The binder covered a mostly helical patch on a nitrogen regulatory protein from Clostridia. One side of the patch was a helix running into a loop, and the other was a helical stretch rich in acidic residues and glutamines. The binder was an antibody Fv, numbered here sequentially along each chain rather than by an antibody convention.

Target sequence: MKKLEIITRPEKLDIVKRILAKNEYSGMTVTAAMGCGHQKGVLKEFEQLNLDINLLPKIQIMTVVMDEDAEDIIQELQQQLSTGAVGDGKIFVSDVMDVIRIRTGERGEKTL

Starting design: VH: DVQLQESGPSLVKPSQTLSLTCSVTGDKVTRHPWSWIRKFPGNRLEYMGFVNRKGDSAYNPSLKSRISITRDTSKNQYYLDLNSVTTEDTATYYCANLKKGYWGQGTLVTVSA VL: DIVLTQSPATLSVTPGNSVSLSCRASQSLIKSLHWYQQKSHESPRLLIKYASMLMSGIPSRFSGSGSGTDFTLSINSVETEDFGMYFCQQDYGILDTFGGGTKLEIK

Folding the sequences together gives this model.
């Protein structure tokens, strides 16, 4: 199983939801976030100190998918979320050893 | 390697049910949505519907009163049933996984008295 | 229902010339538009995913462009093996749909 942590612009949430739903993944957690990357926001207070860090609104979507689906979902996400501009975000991919449904105690891929 | 193979009758009489089988090898029928598509004389493709990983199905609205798509996980097969056929249902029928671009070779079904 | 309109219906071309095939969607697909080729007596072959992503093993003379509602398949220097049917397909909605197809034939 793979965990996907998708960091993207807030207005892209519906695109992510649609992609996951079409792949039969309904379990996701959405977190409001602030982030920066290559576009490097500028805080006027720090211009004198040469500390040019500014955060912009982002969302983080966390979901877990089966290994055999991960690359196809990542590719679809990359294609559908990309604008070609700085600030498109990132997808972090990590291994997940196990998932346990709290309500039932069910384990593994069946919980997805 | 994933392979899809359609099987079933090549000739069906009007008002009968057209029943086709797709045999899947190299992948499990439980792992993806699996689709039926047909190609009419004159080269028009029509998406008929799918069965998903959970075993739930969705159908083209133009067919939804007549169509059933089901699967058998123990045989690694999925099925098309199309009721009350007419000569307008004459087509080449394909099973497919469109996400991966996997297609069967197609089977011509003729509906004729 | 998401309708895909392909034009032209038939395109006659001399081998070596370049062509462009159009697909227009009734609503925005973003990039959920894919291109298939079907030669006589063969199953459809996936050429391009997500409007512009060339599939492995497909010649580089094929390319795709567009997003939203307007999409183009281009073939630079058409070869004799390229003649056949070309379909666009969307998977943005719950149910997929196909365009009506463009027949590419020798002039």

At the start, the heavy-chain loops met target Asn23, Glu24, Tyr25, Glu68, Asp69 and Asp72. The light-chain loops covered Ile15, Arg18, Lys22, Gln75, Glu76, Gln79 and Gln80. Each step mutated the best design so far, the incumbent, and was compared with it. All structures and outcomes here were computed, and none was checked by experiment.

## Step 1: heavy-chain Lys54

The heavy-chain Lys54His variant's affinity probably sank below the incumbent's. Lys54, in CDR-H2, had hydrogen-bonded through its backbone to target Glu24, whereas histidine only grazed Glu24 and Leu112. The shorter, largely neutral ring may have held the loop less well beside an acidic residue. Lysine stayed.

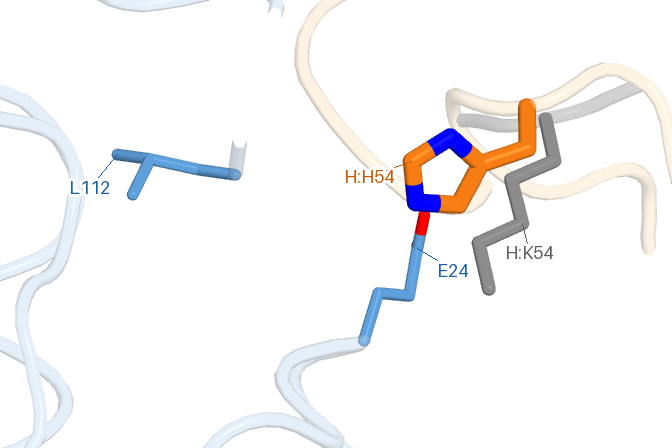
Heavy-chain Lys54His near target Glu24 and Leu112, with the old side chain gray, the new one orange and target residues blue. In every panel, a dashed line is a polar contact in that particular model; the description keeps to bonds found in a majority of the models.

## Step 2: heavy-chain Arg53

Heavy-chain Arg53Lys strengthened predicted binding and was carried forward. Lysine kept this CDR-H2 position's salt bridge to target Asp69, along with its packing and backbone hydrogen bond to Glu24. It gave up the Glu24 salt bridge and the Tyr25 contacts, but hydrogen-bonded to the backbone of Asn23. A compact amine perhaps fitted here better than a broad guanidinium.

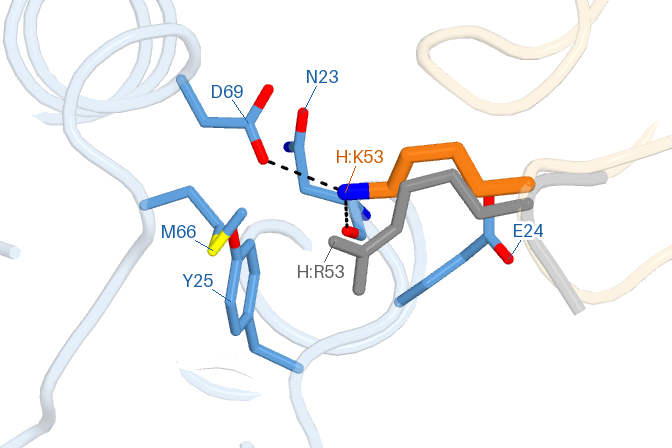
Heavy-chain Arg53Lys with target Asn23, Glu24, Tyr25 and Asp69.

## Step 3: light-chain Tyr50

Against the target, light-chain Tyr50Phe made for an essentially unchanged binder in the predictions. Both CDR-L2 rings lay against target Gln75, Glu76 and Gln79, suggesting that the hydroxyl contributed little. The incumbent kept tyrosine.

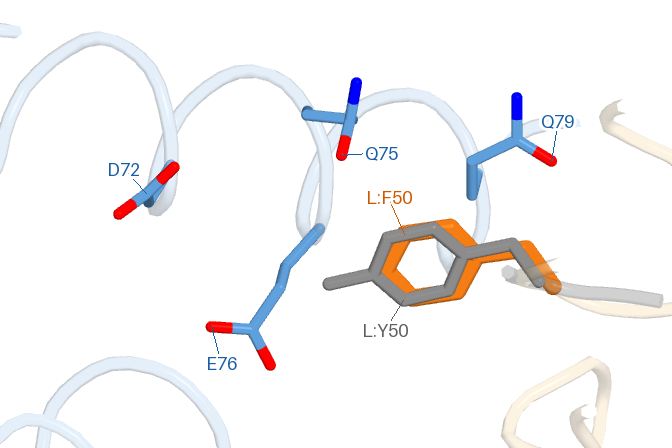
Light-chain Tyr50Phe with target Gln75, Glu76 and Gln79.

## Step 4: light-chain Asp91

The light-chain Asp91Gly mutant looked like an improvement in the predictions and became the incumbent. This CDR-L3 position kept its backbone hydrogen bond to target Lys22, and the changes appeared elsewhere. The backbones of light-chain Leu29 and Ser32 now bonded to target Gln80, replacing Ser32's side-chain bond, and light-chain framework residue Lys49 bonded to Gln75. Removing the aspartate may have let the neighboring loops settle against the helix.

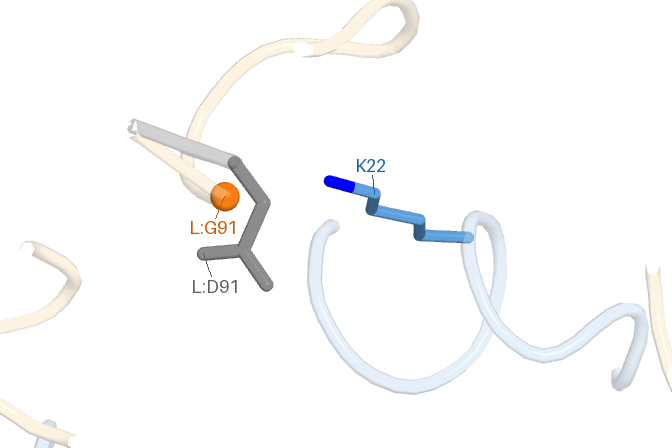
Light-chain Asp91Gly beside target Lys22.

## Step 5: heavy-chain Asn52

With heavy-chain Asn52Asp, the binder was predicted to grip the target about the same, and asparagine stayed. The CDR-H2 side chain still rested against target Glu24, but a hydrogen bond gave way to a close approach of like charges. The contacts did not explain why this was tolerated.

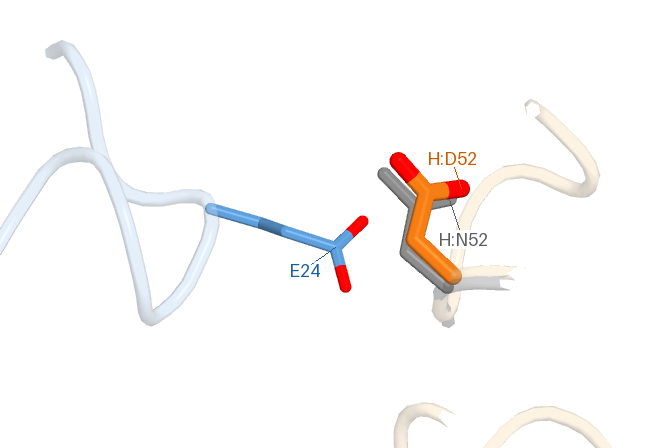
Heavy-chain Asn52Asp beside target Glu24.

## Step 6: light-chain Tyr50

Once light-chain Tyr50Asp was in the sequence, predicted affinity was far lower, and the mutation was dropped. Aspartate touched target Gln79 but no longer Gln75 or Glu76. The backbones of light-chain Leu29, Lys31 and Ser32 also lost their bonds to Gln80. Since phenylalanine had been tolerated, the likely problem was exchanging a broad ring for a short, negative side chain near acidic Glu76.

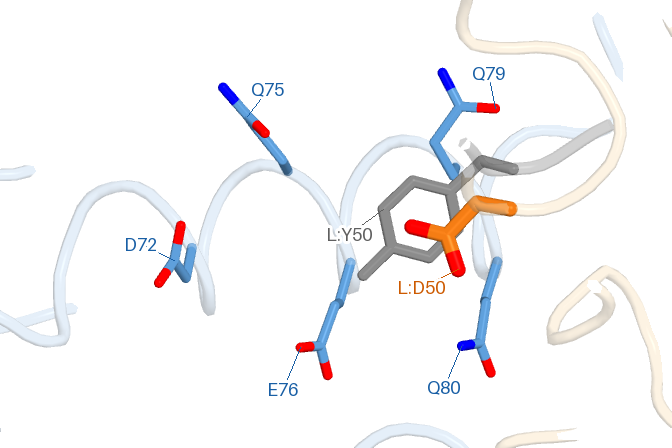
Light-chain Tyr50Asp with target Gln75, Glu76, Gln79 and Gln80.

## Step 7: light-chain Asp96

The light-chain Asp96Ala variant's affinity probably stayed level with the incumbent's, and aspartate was retained. Alanine lost the salt bridge from CDR-L3 to target Lys22. Light-chain Gly93's backbone bond to Lys22 and heavy-chain Lys99's salt bridge to Glu76 also disappeared. Salt bridges can be worth little when water competes for the charges, which may have been the case here.

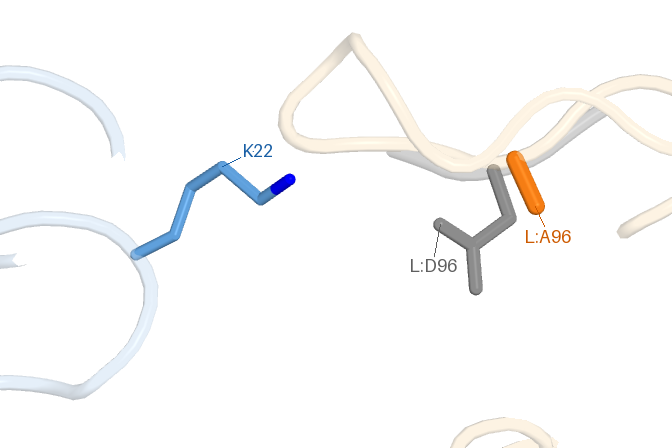
Light-chain Asp96Ala near target Lys22.

## Step 8: heavy-chain Pro33, light-chain Tyr50 and Asp96

Heavy-chain Pro33Leu with light-chain Tyr50His/Asp96Gln weakened predicted binding and was discarded. Position 33, in CDR-H1, made no lasting target contact either way. Gln96 lost the salt bridge to target Lys22, and His50 lost Gln75 while keeping Glu76 and Gln79.

Heavy-chain Arg31 gained a salt bridge to target Glu109 and light-chain Lys31 met Gln79, but the CDR-L1 backbone let go of Gln80. The resemblance to Tyr50Asp made histidine a suspect, although no mutation was isolated.

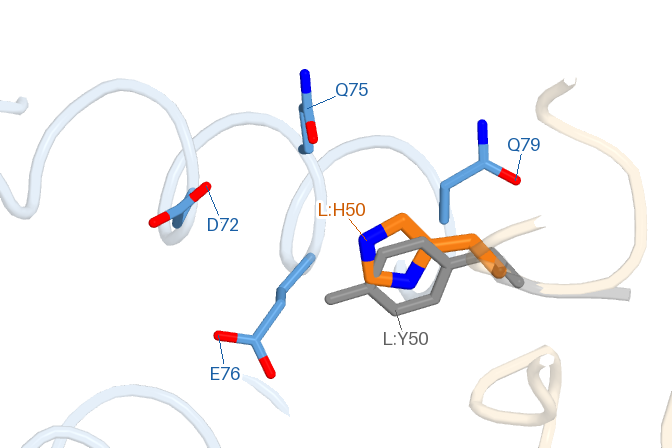
Light-chain Tyr50His with target Gln75, Glu76 and Gln79.

## Step 9: light-chain Ile94

Light-chain Ile94Glu made for a binder of about the same predicted strength and was not kept. Both CDR-L3 side chains merely brushed target Lys22, so the new negative charge was apparently too peripheral to form a useful pair.

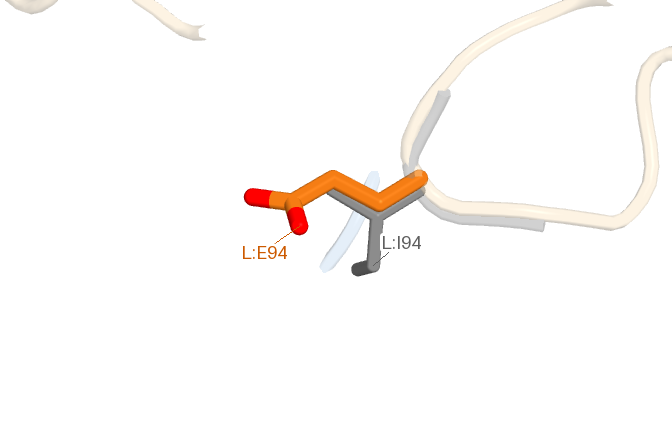
Light-chain Ile94Glu, with no target residue close enough to be drawn.

## Step 10: light-chain Leu29

The light-chain Leu29Ser mutant looked like a large step backward in the predictions, so leucine stayed. Leucine had reached target Gln80 through its backbone, yet serine lost that bond. Light-chain Ile30, Lys31 and Ser32 lost their hold on Gln80 too. The hydrophobic side chain probably braced CDR-L1 from within, showing how a residue can matter without its side chain touching the target.

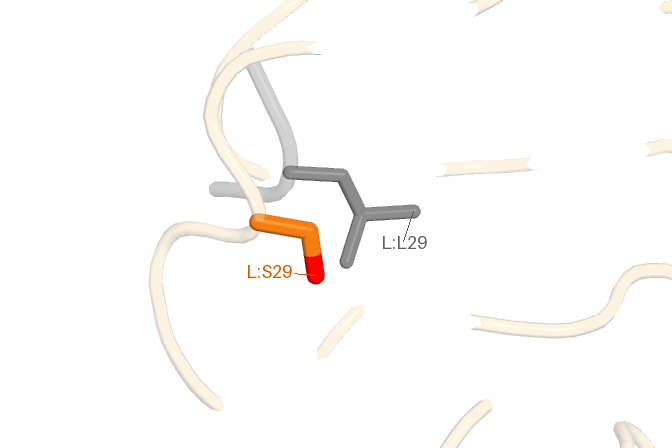
Light-chain Leu29Ser, with no target residue within drawing range.

## Step 11: heavy-chain Asn52, light-chain Met53 and Tyr92

With heavy-chain Asn52Lys and light-chain Met53Leu/Tyr92Trp, the binder was predicted to grip the target better, and all three were carried forward. Lys52 lay against target Glu24 without asparagine's hydrogen bond. Leu53, in CDR-L2, covered Gln75 and Gln79 as methionine had.

The largest contact change was in CDR-L3. Tyr92 had rested on target Arg18 alone, whereas Trp92 spread across Ile15, Arg18, Ile19 and Gln80 and added a backbone hydrogen bond to Arg18. Covering nonpolar surface with the larger ring was a plausible source of the gain, but the credit could not be divided.

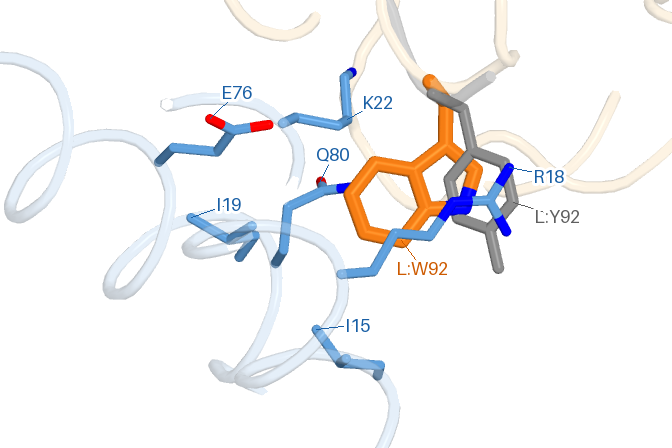
Light-chain Tyr92Trp with target Ile15, Arg18, Ile19 and Gln80.

## Step 12: light-chain Leu29, Ser32 and Trp92

Once light-chain Leu29Ile/Ser32His/Trp92Phe was in the sequence, expected affinity was lower, and the incumbent stood. Ile29 and His32 preserved their backbone bonds to target Gln80, and His32 added packing and a hydrogen bond with Glu76. Phe92, however, touched only Arg18. This fitted a need for the larger ring, though the other mutations could have contributed.

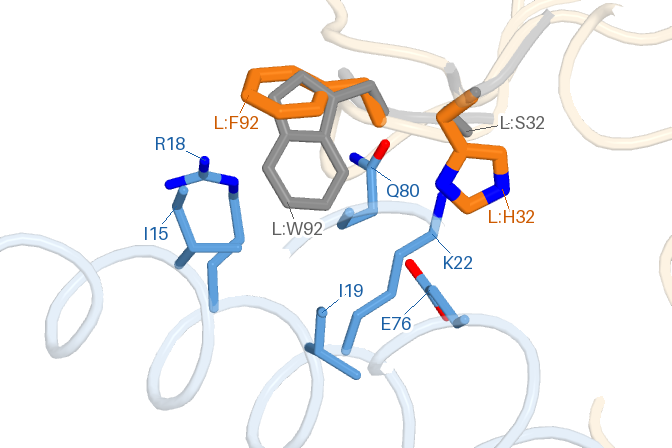
Light-chain Trp92Phe and Ser32His with target Ile15, Arg18, Ile19, Glu76 and Gln80.

## Step 13: light-chain Ser32

The light-chain Ser32Asn variant's affinity probably matched the incumbent's, and serine remained. Asparagine kept the backbone bond to target Gln80 and added a hydrogen bond to Glu76, while light-chain Lys31 came to rest on Gln79. Heavy-chain Lys54 lost a bond to the Glu24 backbone. The gains may have been small or offset by that loss.

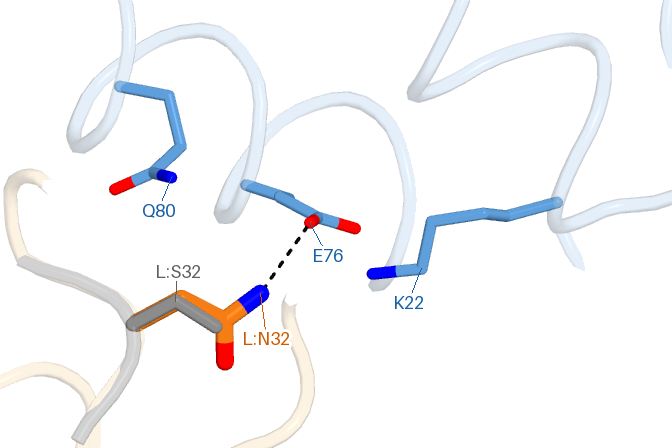
Light-chain Ser32Asn with target Glu76 and Gln80.

## Step 14: light-chain Lys31

Light-chain Lys31Asn greatly weakened predicted binding and was rejected. Asparagine lay against target Gln79 and hydrogen-bonded to its side chain and backbone. However, light-chain positions 29, 31 and 32 all lost their backbone bonds to Gln80, and heavy-chain Lys100 no longer packed against Asp72. The short amide seemed to draw CDR-L1 into a less favorable position.

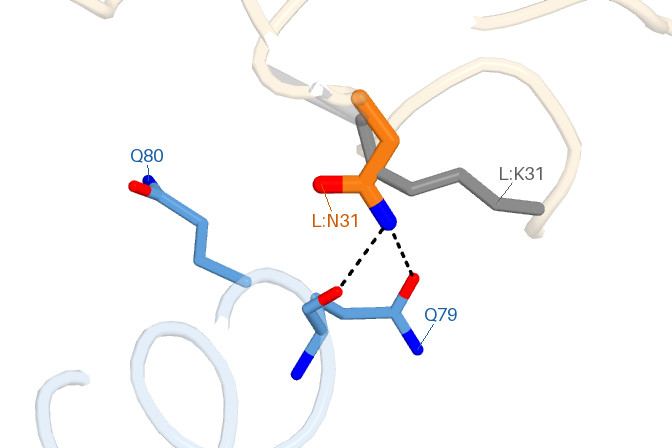
Light-chain Lys31Asn with target Gln79 and Gln80.

## Step 15: heavy-chain Lys53, light-chain Leu29 and Leu53

Heavy-chain Lys53Ile with light-chain Leu29Asp/Leu53Phe made for a far worse binder in the predictions, and none was kept. Ile53 stayed against target Glu24 but lost the Asp69 salt bridge and the Asn23 bond. Asp29 lost its bond to Gln80, and Phe53 left Gln75 and Gln79.

Light-chain Lys31 and Ser32 made new contacts with Gln80, but light-chain Ile30 left Ile15, and heavy-chain Lys99 and Lys100 lost contacts with Glu76 and Asp72, respectively. With damage so widespread, no single mutation could be blamed.

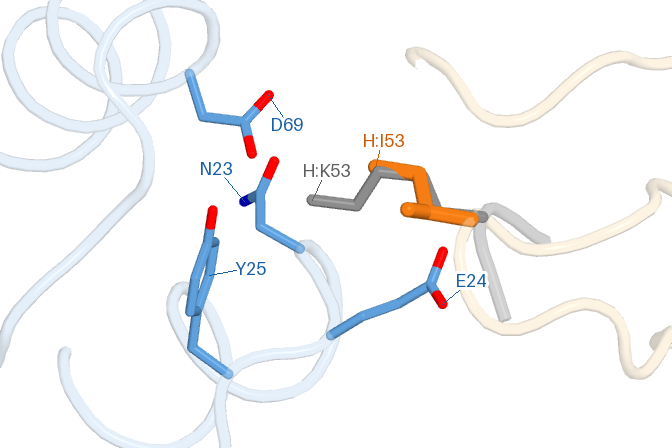
Heavy-chain Lys53Ile with target Asn23, Glu24 and Asp69.

## Step 16: light-chain Lys31

The light-chain Lys31Arg mutant looked like a wash in the predictions, so lysine stayed. Arginine hydrogen-bonded to target Gln79, as asparagine had, but also preserved the backbone bond to Gln80. A long, positive side chain thus seemed compatible with the loop's placement, while the Gln79 bond added little.

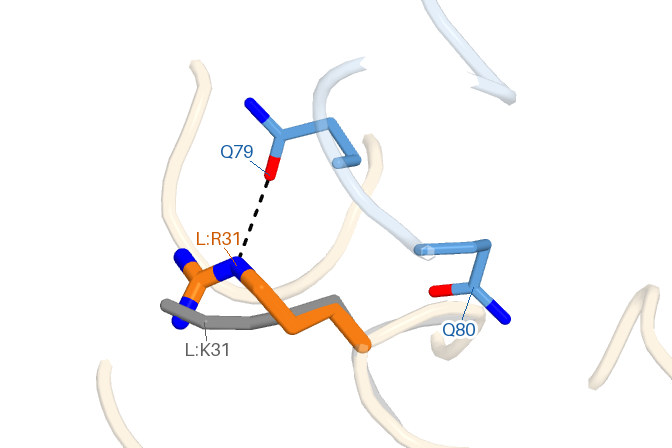
Light-chain Lys31Arg with target Gln79 and Gln80.

## The final design

The best design overall came from step 11 and carried heavy-chain Asn52Lys/Arg53Lys and light-chain Met53Leu/Asp91Gly/Tyr92Trp. It was predicted to bind far better than the starting design, with a confidently modelled interface.

Final design: VH: DVQLQESGPSLVKPSQTLSLTCSVTGDKVTRHPWSWIRKFPGNRLEYMGFVKKKGDSAYNPSLKSRISITRDTSKNQYYLDLNSVTTEDTATYYCANLKKGYWGQGTLVTVSA VL: DIVLTQSPATLSVTPGNSVSLSCRASQSLIKSLHWYQQKSHESPRLLIKYASLLMSGIPSRFSGSGSGTDFTLSINSVETEDFGMYFCQQGWGILDTFGGGTKLEIK

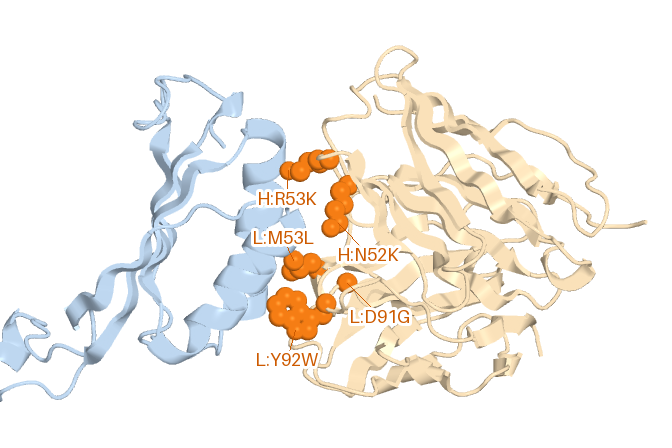
The whole final complex, with the target pale blue, the binder pale orange and side chains that differ from the start as orange spheres.

## What this target wanted

The predictions favored a CDR-L1 backbone held against target Gln80, since weaker predicted binding repeatedly accompanied the loss of those bonds. In the light chain, this went with hydrophobic leucine at 29, lysine or arginine at 31, and glycine at 91. Tyrosine or phenylalanine at 50 covered target Gln75, Glu76 and Gln79, with Leu53 alongside. Tryptophan at 92 spanned Ile15, Arg18 and Ile19, though it was never tested alone.

In the heavy chain, the predictions favored positive side chains facing the target's acids. Lysine was preferred at 53, reaching Asp69 and Asn23, and at 54, beside Glu24. Arg31 paired with Glu68, Lys99 with Glu76 and Lys100 with Asp72, but these were never varied.

The predictions argued against histidine at heavy-chain 54, small polar residues at light-chain 29, aspartate at light-chain 50 and asparagine at light-chain 31. Acidic side chains near target Lys22 offered little, and so did extra hydrogen bonds to Glu76 or Gln79, which were a poor trade whenever the loop lost its hold on Gln80.